# Reshaping a minibinder for a Sphingomonas RNA ligase family protein

The surface this binder covers is a patch of beta strands and the loops around them, on a 2'-5' RNA ligase family protein from an unclassified Sphingomonas. It mixes charged and aromatic side chains with small residues that leave the backbone exposed. The binder has 76 residues, largely in three helices.

Target sequence: MHACHRYFFALKPPVTEARRIGLVRDRLLPEGAVPVSNDRLHLTLAITNDYAAEPRDVAERMLAIGDALDGDRFGIALDRASGGAGSVALRPSQRAAALTLLQHRLDAQLRYWGLRREGWEFNPHVTLGYRKGPVFLEPLAPIAWEARELVLVHSLVGRTRHIELGRWPLVRKQLELFSG

Starting binder: MERLSLPELLAQAKEKLREMKAAPRGRALRLAKEIYDVQEQAAKHVDGPDGDGDSSADLEILEILVEAQKIAKRLR

Computed backbone of the complex, before any changes:
């Protein structure tokens, strides 16, 4: 088994909302499914290719992208549950303009530096786990929070491990006026 | 072995759904099975327990399959 390295910018649900997502996961996943643990739940905004050897220059570049980021807070409401042939996820039915702008800026930076995962396209979702099973797409009572932080994650593929490399606040417009 | 990318699979799923809507019952049911196969191939692009990313093509293919299965149920 060979571990690979990948890096991604993500939103992470706060602890309370992660627990609520976990309860939905436990209800929706059949016995024998491979769940995503509460501490690994996330919504990926931009993601690199996989690297066989740990690329320190990539990690440093991703940190620099995060350091230069300026993004507004926005609401996330996971209000649909979906299952494909191999996975189950929660998804929002709407996107805040600030989410779209943040994602576009991150994606553009990864493209500029040649880091962007080939063939990847953004579709906001939180994966709950992996299983073979029926296809479905159903509404659910929303699990919602305000996105206040951007996180950079170093994922050790093959070891099911996330290492947080950085975390940056998203800002409230009024706070910037007062702090400025 | 890498066969088709997610965008190529999405294009296939879209074309098959379009054909399914215009096809006689027997061909439509065969196309529904083909769309399921496209989704199964797309699922291989989603990483397993170590997966951290997904693409909009995967969601779009899923939506196409859901629609195809509703049509197929009406035909059966």

All structures and outcomes here are computed, and none has been tested by experiment. Each mutant is built from the incumbent, the best design so far, and compared with it. The first incumbent is the starting binder, whose placement on the target is uncertain.

## Q39R and L62R

Arginine replaces the binder's Q39 in helix 2 and L62 in helix 3, neither of which has contacts we can trust. The mutant ranks lower. Its placement is also unresolved, so there is no structural explanation.

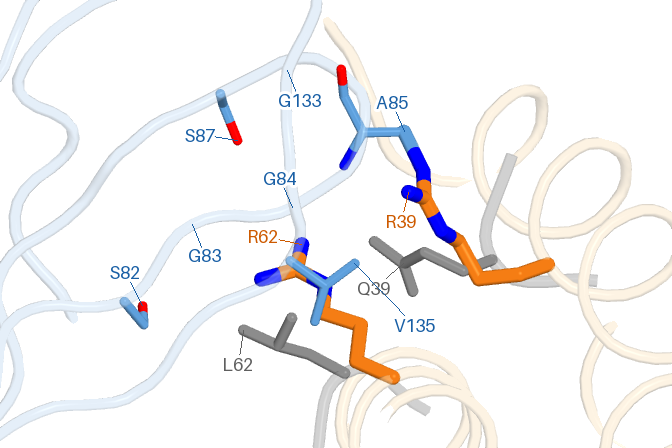
Q39R and L62R near target G84, A85 and V135, with old side chains gray, new ones orange and target residues blue. The close-ups each come from a single predicted structure, whose polar contacts are dashed; the description keeps to bonds found in a majority of the models.

## D52N and D54F

Two aspartates in the loop between helices 2 and 3, with no known partners, become asparagine and phenylalanine. This mutant is inferior by the score. Removing the two charges leaves the binder without a reliable position.

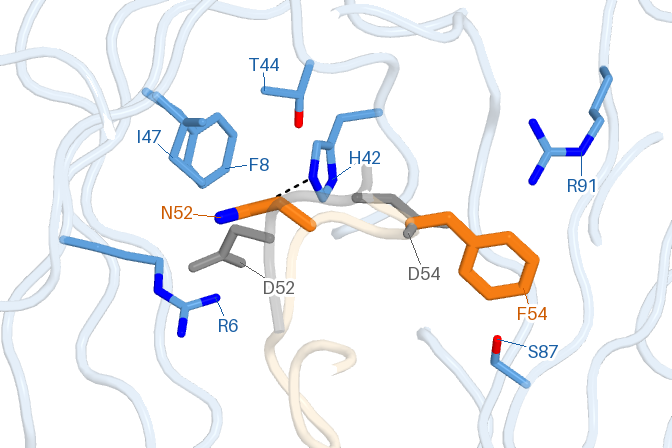
D52N and D54F with target R6, F8, H42 and R91.

## D54V and L59F

Still without contacts to go on, loop residue D54 becomes valine and L59 in helix 3 becomes phenylalanine. The modelled interface improves, and both substitutions stay.

The binder now has a credible pose. V54 lies against target R6, and its backbone hydrogen-bonds to target W120. F59 rests on target S82, R91 and N123. A broad ring can cover the flat parts of an arginine, which may help seat the helix, though either substitution could be responsible.

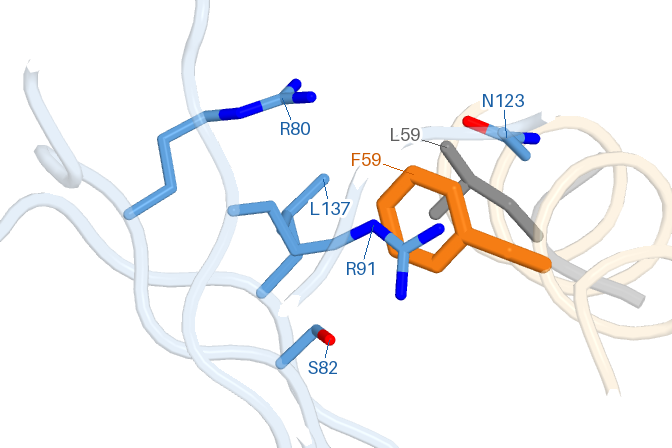
L59F with target S82, R91, N123 and L137.

## V54N and S55D

V54, which touches target R6 and W120, becomes asparagine, and its neighbor S55, with no lasting partner, becomes aspartate. Predicted affinity rises, making this the incumbent.

N54 sits against target R117, while D55 hydrogen-bonds to target S87, H125 and T127. A carboxylate suits these hydroxyl and imidazole groups, and plausibly helps anchor the loop in this pose.

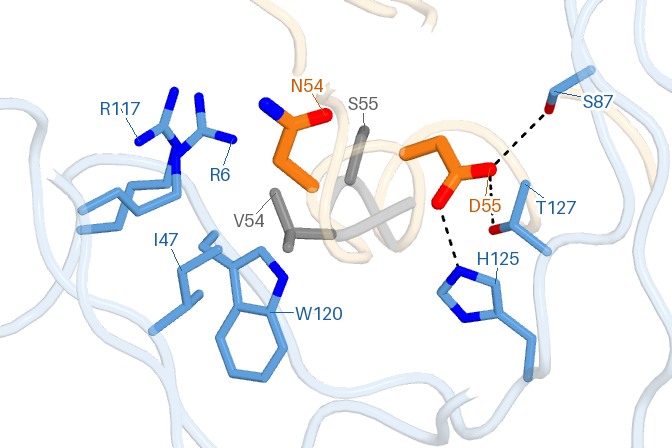
V54N and S55D with target S87, R117, H125 and T127.

## A43S and D52I

A43 in helix 2 touches target A85. The loop's D52 forms salt bridges with target R6 and R40, contacts F8, and hydrogen-bonds to T44, S155 and H162. With serine and isoleucine in their places, the modelled interaction gets weaker.

The binder shifts, leaving S43 grazing target A85 and G86, and I52 against R117. Isoleucine cannot maintain the aspartate's polar network, a likely cost in this incumbent.

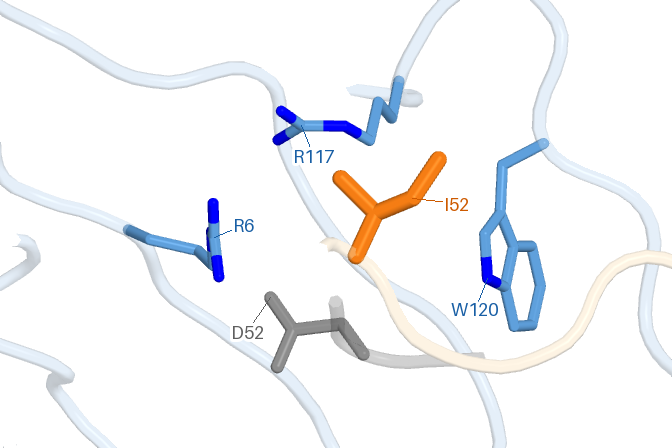
D52I with target R6, R117 and W120, the old binder laid onto the new pose.

## D47L and D52I

D52 again trades its salt bridges for isoleucine, while D47 in helix 2, which makes no consistent contact, becomes leucine. The mutant ranks far lower and can no longer be placed reliably. Losing the D52 network is a suspect, although D47L may contribute.

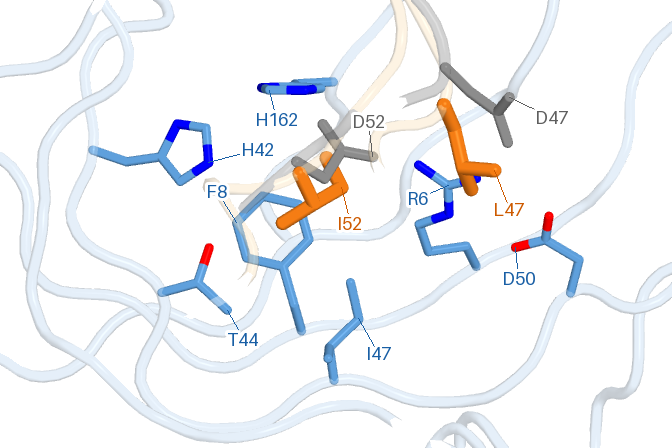
D47L and D52I with target R6, F8, H42 and T44.

## D52I and R76Q

Here the replacement of D52, partner of target R6 and R40, comes with glutamine at the binder's terminal R76, which has no regular target contact. The modelled interface deteriorates sharply, and the pose becomes uncertain. Together, these isoleucine mutants suggest that the present arrangement depends on D52.

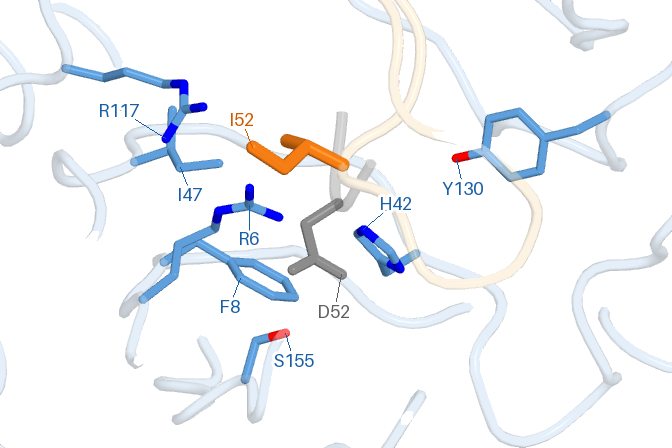
D52I with target R6, F8 and S155, the mutant laid onto the earlier design's pose.

## N54Q and D55Q

N54 touches target R117, and D55 bonds to target S87, H125 and T127. Both become glutamine. Predicted affinity falls steeply, and no dependable pose remains. Longer side chains may fit the loop poorly, and position 55 also loses its charge, but these effects cannot be separated.

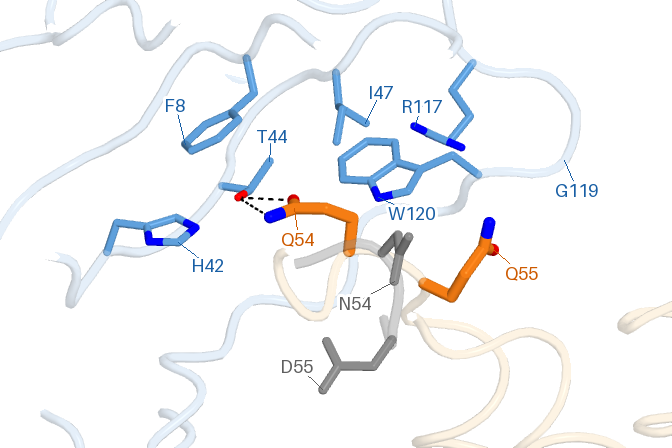
N54Q and D55Q with target R117, G119 and W120.

## Q39E and D52W

Q39, resting on target A85 and V135, becomes glutamate, and the salt-bridging D52 becomes tryptophan. The result is inferior by the score.

E39 hydrogen-bonds to the backbone of target A85, and W52 lies against target R117. Binder V46 loses its contact with target Y130. Tryptophan's bulk apparently does not make up for the lost polar bonds.

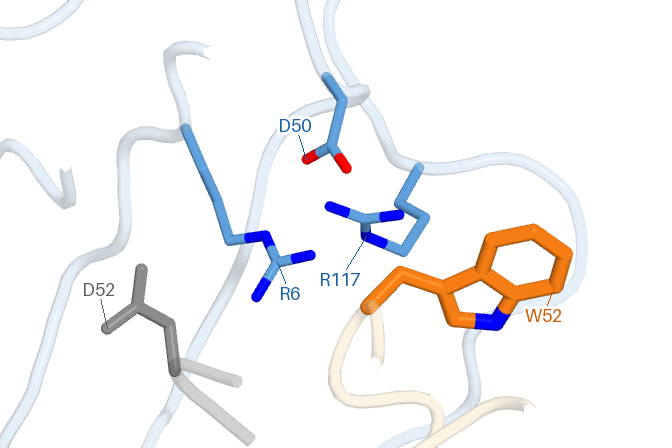
D52W with target R6, D50 and R117, the old binder laid onto the new pose.

## K14R, D55S and L65A

K14 in helix 1, with no persistent contact, becomes arginine. D55, bonded to target S87, H125 and T127, reverts to serine. L65 in helix 3, touching target V135, shrinks to alanine. This mutant ranks higher, and all three substitutions are kept.

The pose shifts. R14 finds no partner, S55 only brushes target E121 and N123, and A65 still meets V135. Binder Y36 gains contact with V135 and a hydrogen bond to the target's G133 backbone. The smaller side chains may allow a better overall fit, so D55's bonds seem to have been useful only in context.

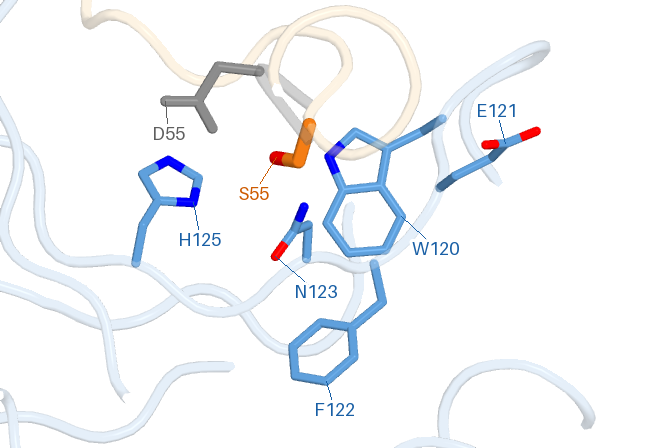
D55S with target E121, N123 and H125, the old binder laid onto the new pose.

## D52R and G53F

In the shifted pose, D52 merely grazes target R117 and W120, and G53 grazes W120. They become arginine and phenylalanine, and the modelled interaction weakens.

R52 hardly reaches W120, while F53 lies on target G119. A positive charge may be unwelcome near the target's arginines, or the loop may need glycine's flexibility.

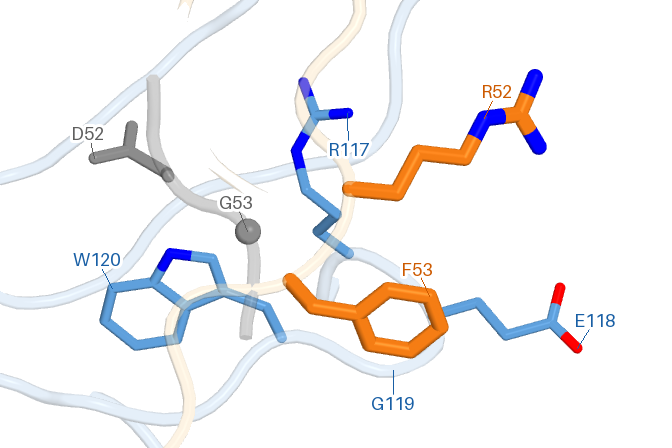
D52R and G53F with target R117, G119 and W120, the old binder laid onto the new pose.

## D52I and R76Q in the shifted pose

This pair returns with D52 now only skimming target R117 and W120, and R76 still without a partner. The mutant is superior by the score and becomes the incumbent.

I52 nestles against target R6, I47, R117 and W120, while Q76 stays free. The backbones of binder G48 and D50 gain hydrogen bonds to target Y130 and R6, respectively. The same pair was very costly while D52 held a polar network. With that network already gone, there is probably little to lose and nonpolar contact to gain.

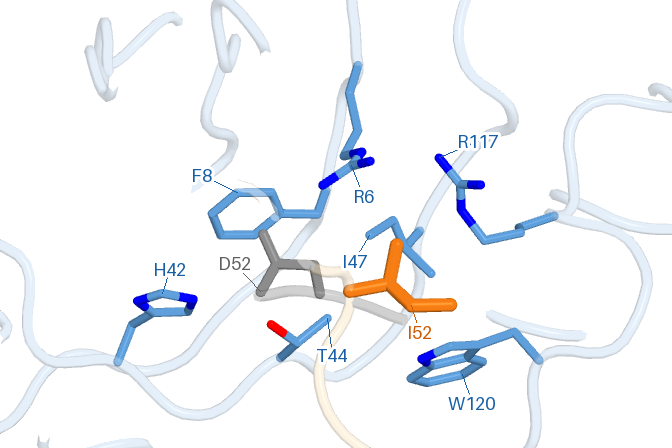
D52I with target R6, I47, R117 and W120.

## S56E and D58E

In helix 3, S56 lightly touches target E121, F122 and N123, and D58 has no stable contact. Both become glutamate. Predicted affinity rises, and both are carried forward.

E56 forms a salt bridge with target R95, hydrogen-bonds to N123 and pairs its backbone with that of E121. Its length also lets it lie along E121 and N123. E58 remains unengaged, which points to E56 as the likelier contributor.

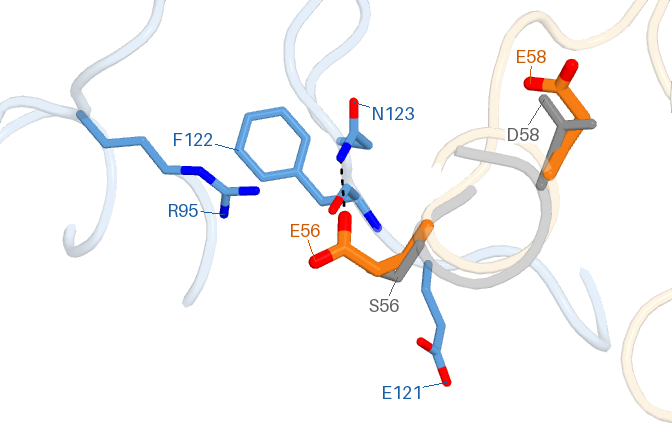
S56E and D58E with target R95, E121 and N123.

## R27E and H45K

R27 and H45 in helix 2 have no sustained target contacts, and become glutamate and lysine. The modelled interface improves, so the incumbent changes again.

Neither new side chain engages the target. Elsewhere, the backbones of binder G51 and I52 gain hydrogen bonds to target R117, and N54 bonds to the target's E121 backbone, while binder D50 lets go of target G158 and T160. Any effect appears indirect, and the contacts do not reveal its cause.

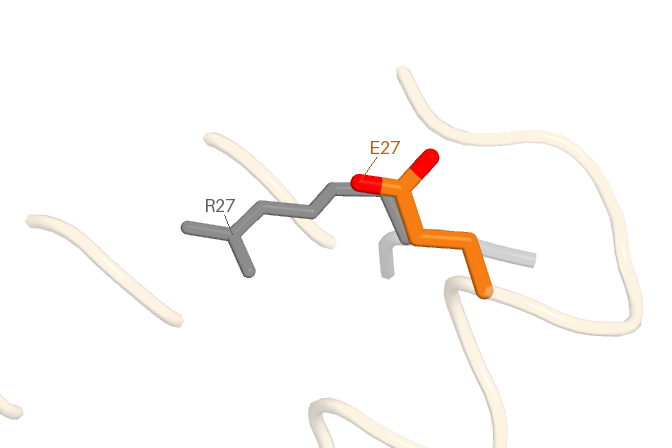
R27E, with no target residue close enough to be drawn.

## I52D and E56D

I52 now touches target G119 and bonds through its backbone to R117. E56 lies along target E121 and N123, with a backbone bond to E121. When both become aspartate, the modelled interaction gets much weaker.

D52 only skims target F8, H42, T44, I47 and W120, without recovering its old network, and the loop's backbone bonds to R117 disappear. D56 makes a salt bridge with target R95 and a hydrogen bond to N123, but no longer lies along E121. Close fit and backbone bonding seem to matter more here than charge.

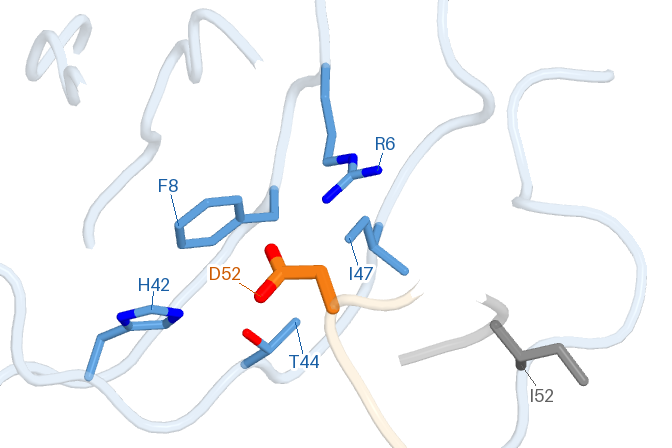
I52D with target F8, H42, T44 and I47, the old binder laid onto the new pose.

## E56M and F59Y

E56, alongside target E121 and N123, becomes methionine. F59, now against target R91 and L137, becomes tyrosine. Predicted affinity is about unchanged, and the incumbent stays.

Both new residues keep their predecessors' contacts. This suggests that length matters more than charge at position 56, and that position 59 tolerates a hydroxyl on its ring.

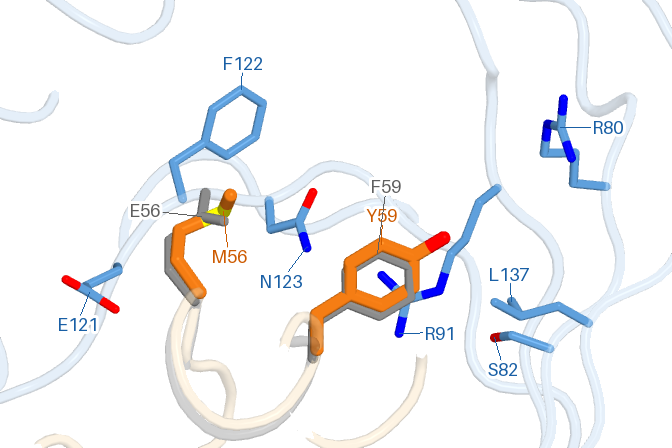
E56M and F59Y with target R91, E121, N123 and L137.

## The resulting design

The best design is the one made by R27E and H45K. It ranks far higher than the start and has a confidently predicted interface. In all, it carries K14R, R27E, H45K, D52I, D54N, S56E, D58E, L59F, L65A and R76Q.

Final binder: MERLSLPELLAQAREKLREMKAAPRGEALRLAKEIYDVQEQAAKKVDGPDGIGNSEAEFEILEIAVEAQKIAKRLQ

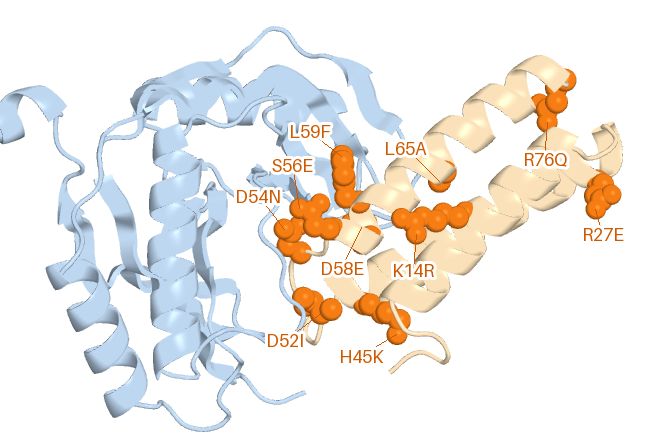
The final complex, target pale blue and binder pale orange, with side chains that differ from the start as orange spheres.

## What this target wants

The predictions favor two helices gathered around the target's A85 and V135 loops. From helix 2, Y36 and Q39 touch V135 and hydrogen-bond to the exposed backbone of G133 and A85, respectively, while D47 bonds to target S87 and rests on Y130. From helix 3, nonpolar L62, A65 and V66 cover V135, and Q69 bonds to its backbone. Several of these positions were never varied, so their contacts are the only evidence for them.

Along the target's loop from R117 to H125, the models favor backbone hydrogen bonds and close fit: isoleucine at binder position 52, asparagine at 54 and a long side chain, glutamate or methionine, at 56. An aromatic ring at 59 suits target R91 and L137.

In this pose, the predictions argue against aspartates at 52 and 56 together, and against arginine at 52 with phenylalanine at 53. Glutamines at 54 and 55 fared badly in the earlier pose. Above all, they favor checking what a residue currently does before replacing it, since isoleucine at 52 was part of an improvement only once the aspartate there had lost its partners.